Side-chain requirements of a nanobody directed at a plasmid stabilization protein

The surface covered by the binder is one face of a helix, together with the following loop and a short stretch of strand, on a plasmid stabilization protein from Bacteroidota. The binder is a nanobody (VHH), and residues are numbered sequentially along each chain.

Target: MALEIVWTKRAIAGFDNTIKYLEKNFTDKEVKRFVKQSTEFFELLKLYPEMLEKTEKQENVYRGPINKYTILTYRLVKKTNQIQLINIRSARRKPLKG

Starting binder: QVQLQESGGGSVQAGGSLKLSCAASGRTISDFSVGWFRQAPGQDREFVATIFSSGTIYYADSVKGRFTISRDNAKNTGYLQMNSLKPEDTAVYYCAALVDESGSGTNYRLYWGQGTQVTVSS

Modelled complex:
Amino acid sequence: MALEIVWTKRAIAGFDNTIKYLEKNFTDKEVKRFVKQSTEFFELLKLYPEMLEKTEKQENVYRGPINKYTILTYRLVKKTNQIQLINIRSARRKPLKG
Amino acid sequence: QVQLQESGGGSVQAGGSLKLSCAASGRTISDFSVGWFRQAPGQDREFVATIFSSGTIYYADSVKGRFTISRDNAKNTGYLQMNSLKPEDTAVYYCAALVDESGSGTNYRLYWGQGTQVTVSS
Repeated sequence: MALEIVWTKRAIAGFDNTIKYLEKNFTDKEVKRFVKQSTEFFELLKLYPEMLEKTEKQENVYRGPINKYTILTYRLVKKTNQIQLINIRSARRKPLKG
Repeated sequence: QVQLQESGGGSVQAGGSLKLSCAASGRTISDFSVGWFRQAPGQDREFVATIFSSGTIYYADSVKGRFTISRDNAKNTGYLQMNSLKPEDTAVYYCAALVDESGSGTNYRLYWGQGTQVTVSS
């Protein structure tokens, strides 16, 4: 039984902002890599939605890196079989050029 | 199109260590994620660890600090170093690969090895 990825406006904006940043500061190679890393992550997440760390305050909300520079926050809604992407943001760690 | 072969399982006493290997063929291991799962008799399959193509790593809470996942791209092989083993780690361990069949991130398929038995006695 596969879970469905549901995008919030905030997560869409975060994903798009990351792509725009990579387009401006790097090459198409880095953009394609980010997209592939993200889709790979979302696909595995649909199979094993509890692999990330639970937040201490909300049992159904999870947070962790997709890659070295990008943090995902999502909510697992078992009743509707949904993974709701809440935020996609930079890790606030020192990026290579950022 | 990807084939996975596990090895390195066996019997060990509690507190011991084992290193599992997952040799991949058909595709370069750096192009996909490699995961380890386990299943004890009468239990559901349990996530153990994964290493994504990005290098990002996740562990199940039950194995954090004791197990280390890695890969060697030159040997096309993934590894699971299991330290401080406990009887509750006894299970068949499966290697899994999540492979993008399209090359564009739109068609993923999950491949499994046949499993290797790990037995930890007290």

All structures and binding effects described here are predicted by computation, and none is measured. Each step edits the template, meaning the best design so far, and is compared with it. Edited residues belong to the binder, and the residues they contact belong to the target.

Step 1. Y108, in CDR3, lies against target T39, E40 and E43 and hydrogen-bonds to T39 and the backbone of K36 and E40. After Y108W, the binder is predicted to hold the target more tightly. Tryptophan gives up the backbone bonds but keeps the T39 bond and also covers K36, which gains a salt bridge from binder D100. The broader ring probably suits this exposed helix face. The variant becomes the template.

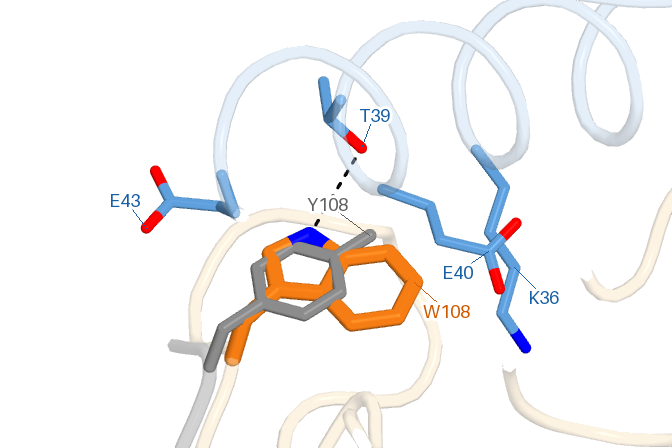
Y108W, with the old side chain in gray, the new one in orange and target K36, T39, E40 and E43 in blue. Dashes in these pictures mark polar contacts in a single prediction; the discussion ignores those that don't recur across predictions.

Step 2. F52Y+G103H alters CDR2's F52, seated against target E40, F41, L44 and M51, and a CDR3 glycine with no steady contact. Predicted binding worsens greatly. Y52 bonds to the backbone of Q37 and F41 but leaves M51, while H103 only grazes K36. A hydroxyl may be awkward in this largely nonpolar seat, although neither edit is isolated.

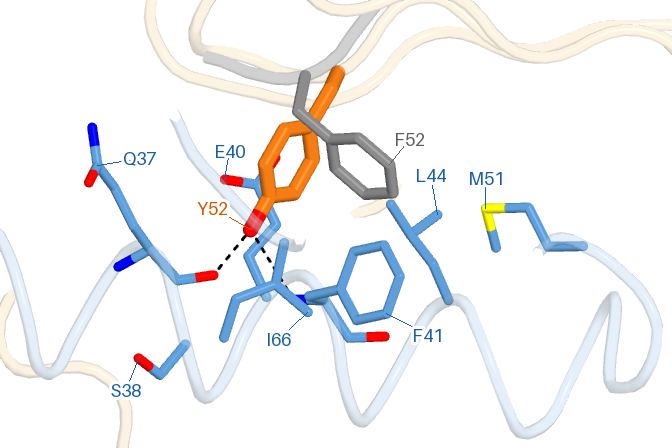
F52Y beside target Q37, E40, F41, L44 and M51.

Step 3. F32L+S33G+S53N+L98Y changes residues around target E40: F32 brushes it, S33 and S53 hydrogen-bond to it, and L98 rests on it, E43 and L44. Carrying these edits, the binder is severely impaired in predicted binding. No reliable pose emerges, so the contacts cannot explain the loss.

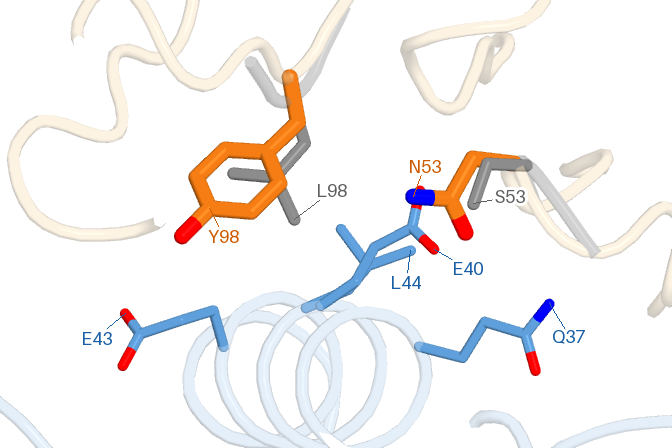
L98Y and S53N laid onto the template's pose, near target Q37, E40, E43 and L44.

Step 4. S54, in CDR2, touches target Q37 and N67 and bonds to the I66 backbone. In the S54D variant, computed recognition is poorer. Aspartate bonds to Q37 instead, and binder T56 also loses its bond to I66. In this template, the loop seems to depend on that attachment to the strand.

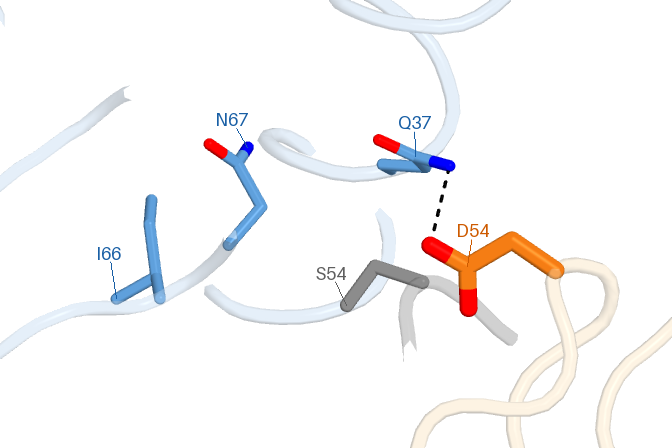
S54D with target Q37, I66 and N67.

Step 5. S54N+L110F replaces the same serine and CDR3's L110, which touches target L47. The pair gives a predicted affinity that is compromised. F110 reaches both L44 and L47, but N54 retains only Q37, and both bonds to I66 vanish again. The resemblance to step 4 suggests that position 54 contributes, even without a charge.

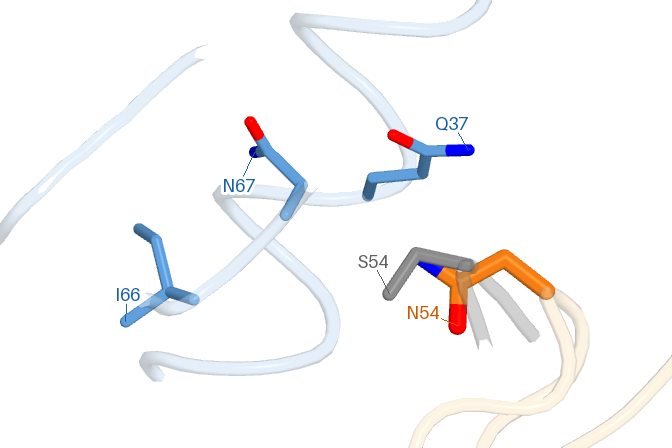
S54N with target Q37, I66 and N67.

Step 6. F52M+Y58H changes F52 and CDR2's Y58, which lies on target F41, M51, L52 and P65 and bonds to the P65 backbone. The variant is expected to bind on a par with the template. M52 still covers E40, F41 and L44, and H58 keeps F41 and M51. Flexible, nonpolar methionine plausibly substitutes for the ring, though the contacts do not explain why losing P65 is tolerated. The template stays.

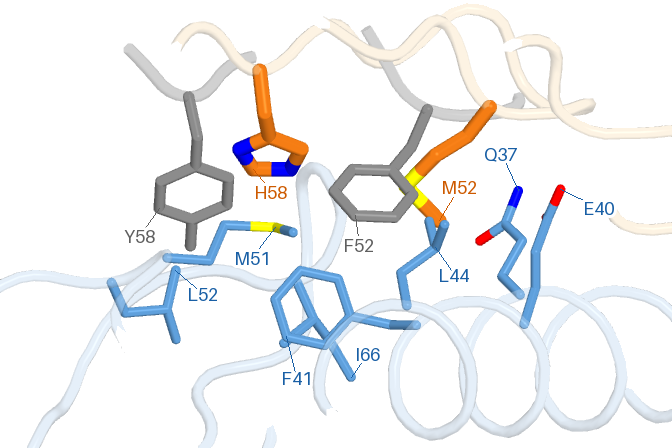
F52M and Y58H among target E40, F41, L44, M51 and L52.

Step 7. S33, in CDR1, touches target E40 and bonds to it through the backbone, while F52 sits against E40, F41, L44 and M51. After S33Y+F52R, the modelled hold is far looser. R52 forms a salt bridge with E40 and bonds to the Q37 and I66 backbone, but Y33 leaves E40 for L44. Crowding, or a charge beside nonpolar F41 and L44, may outweigh the new bonds.

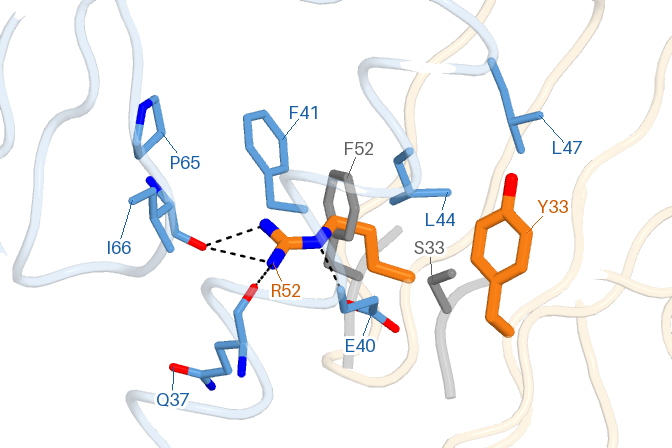
F52R and S33Y near target Q37, E40, F41, L44 and I66.

Step 8. I29V+Y58L shortens a CDR1 residue with no steady contact and removes the tyrosine spanning target F41, M51, L52 and P65. Predicted binding worsens. V29 remains out of contact and L58 touches only M51. Reduced coverage here may outweigh a new salt bridge between binder D31 and target K36.

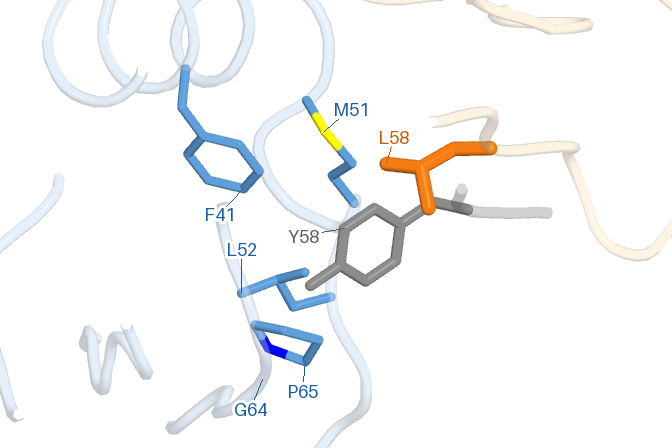
Y58L with target F41, M51, L52 and P65.

Step 9. S53D+Y58F removes two hydroxyls, from CDR2 residues bonded to target E40 and the P65 backbone, respectively. Carrying both, the binder is expected to be greatly impaired. D53 pairs with K36 but puts negative charge beside E40, and F58 retains only F41 and M51. Repulsion is plausible, although either edit could be responsible.

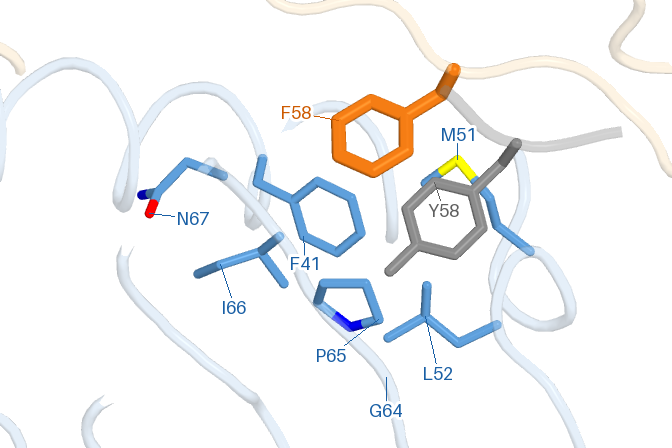
Y58F near target F41, M51, L52, P65 and I66.

Step 10. S33A+G105L changes the serine against target E40 and a CDR3 glycine whose backbone bonds to T39. In this variant, predicted recognition is better. A33 preserves the E40 contacts, so the hydroxyl appears dispensable, and L105 settles against V35 and K36. Added nonpolar contact may more than offset the loss of binder D100's salt bridge, though the edits are not separated. Both are carried forward.

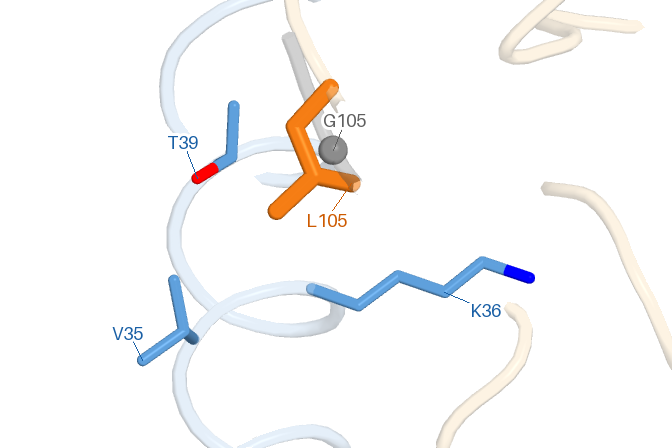
G105L against target V35, K36 and T39.

Step 11. Y58N+W108Y replaces the tyrosine on target F41, M51, L52 and P65 and the tryptophan on T39, E40 and E43. Together they give a sharply reduced predicted affinity. Y108 keeps those three contacts, but N58 scarcely reaches F41 and P65. A small amide probably covers this nonpolar patch poorly, and undoing step 1 may add to the cost.

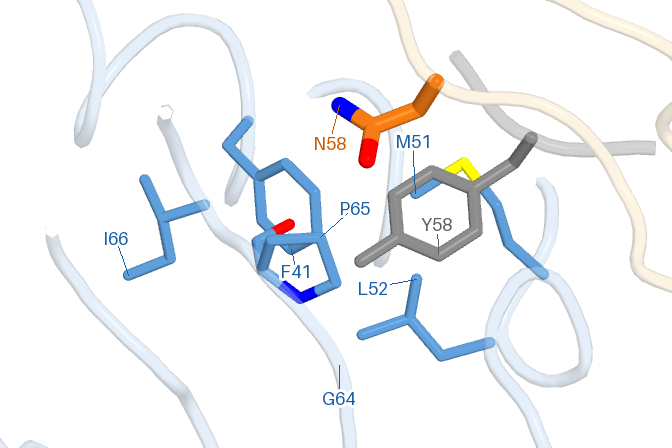
Y58N with target F41, M51, L52 and P65.

Step 12. Y58F alone removes the hydroxyl from the tyrosine bonded to target P65. The variant is computed to bind far more loosely. The ring still touches F41, M51 and L52, but P65 is released and binder S54 loses I66 and N67. The hydroxyl may help hold this template to the strand, although step 6 shows that its bond is not always required.

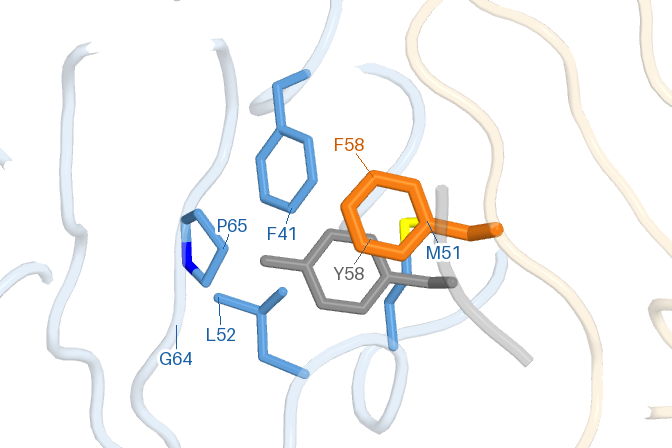
Y58F with target F41, M51, L52 and P65.

Step 13. V34M+S54D+Y58L+W108F changes a CDR1 valine with no steady contact, the two strand-bonding residues of CDR2, and the tryptophan on target T39, E40 and E43. After these edits, the binder is predicted to hold more tightly. M34 makes no steady contact, D54 lies against R33 and Q37, L58 covers F41 and L52, and F108 keeps the tryptophan's partners. Binder F52 and T56 also gain Q37, suggesting that CDR2 now leans more on the helix. S54D and Y58L each appeared in a losing variant, so context evidently matters, and no single edit can be credited. All four enter the template.

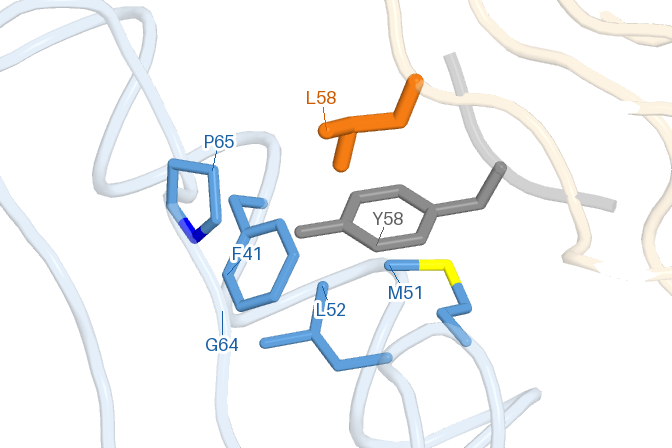
Y58L beside target F41, M51, L52 and P65.

Step 14. L58N+F108T puts small polar residues in place of the leucine on target F41 and L52 and the ring on T39, E40 and E43. Predicted binding worsens drastically. With no dependable pose, the loss of nonpolar cover at both sites is only a conjectured cause.

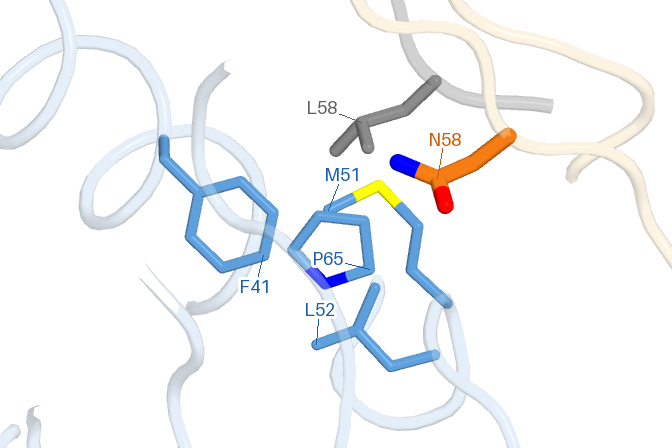
L58N with target F41, M51, L52 and P65.

Step 15. F32Y+F52L+L98Y+L110I changes F52, on target Q37, E40 and F41, and L98, on E40 and L44, along with F32 and L110, which merely skim E40 and the L47/Y48 pair, respectively. Carrying these edits, the binder is heavily impaired in modelled binding. Again no trustworthy pose results. L98Y is shared with step 3, which casts suspicion on it without isolating it.

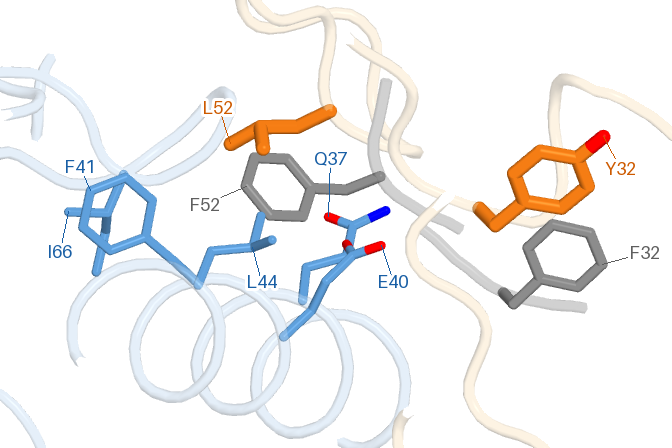
F52L and F32Y near target Q37, E40, F41, L44 and I66.

Step 16. F108 rests on target T39, E40 and E43. In the F108R variant, predicted recognition is much poorer. Arginine bonds to T39 but forms no salt bridge with either glutamate and loses E43, while binder L105 loses V35 and T39. The site appears to reward an aromatic face over a complementary charge.

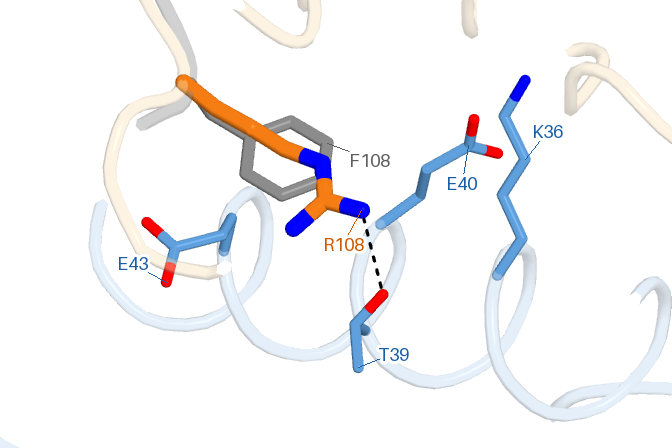
F108R with target K36, T39, E40 and E43.

The best design is that of step 13, which carries S33A+V34M+S54D+Y58L+G105L+Y108F relative to the start. It is predicted to bind far better than the starting binder, and its interface is modelled with confidence.

Final binder: QVQLQESGGGSVQAGGSLKLSCAASGRTISDFAMGWFRQAPGQDREFVATIFSDGTILYADSVKGRFTISRDNAKNTGYLQMNSLKPEDTAVYYCAALVDESGSLTNFRLYWGQGTQVTVSS

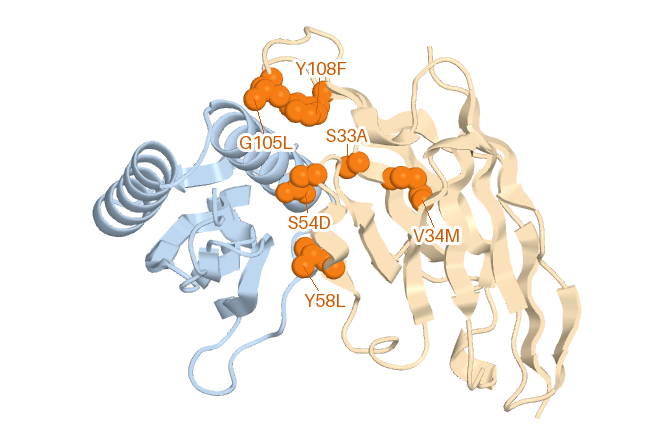
The final complex, with the target in pale blue, the binder in pale orange and side chains that differ from the start as orange spheres.

The predictions favor a binder that surrounds target E40 with uncharged side chains: a small residue at binder position 33, a hydrogen-bonding serine at 53, leucine at 98 and an aromatic ring at 108. They also favor phenylalanine, or possibly methionine, at 52 against target F41, and accommodate leucine at 105 over target V35 and K36. Binder framework residues F37, F47 and W112 cover target Y48 and M51. Positions 54 and 58 are best chosen together, since serine and tyrosine bond to the strand, whereas aspartate and leucine are favored only in the combination of step 13. The predictions argue against arginine at 108 and phenylalanine at 58 and, on evidence from combined edits only, against tyrosine or arginine at 52, aspartate at 53, asparagine at 58 and tyrosine at 98.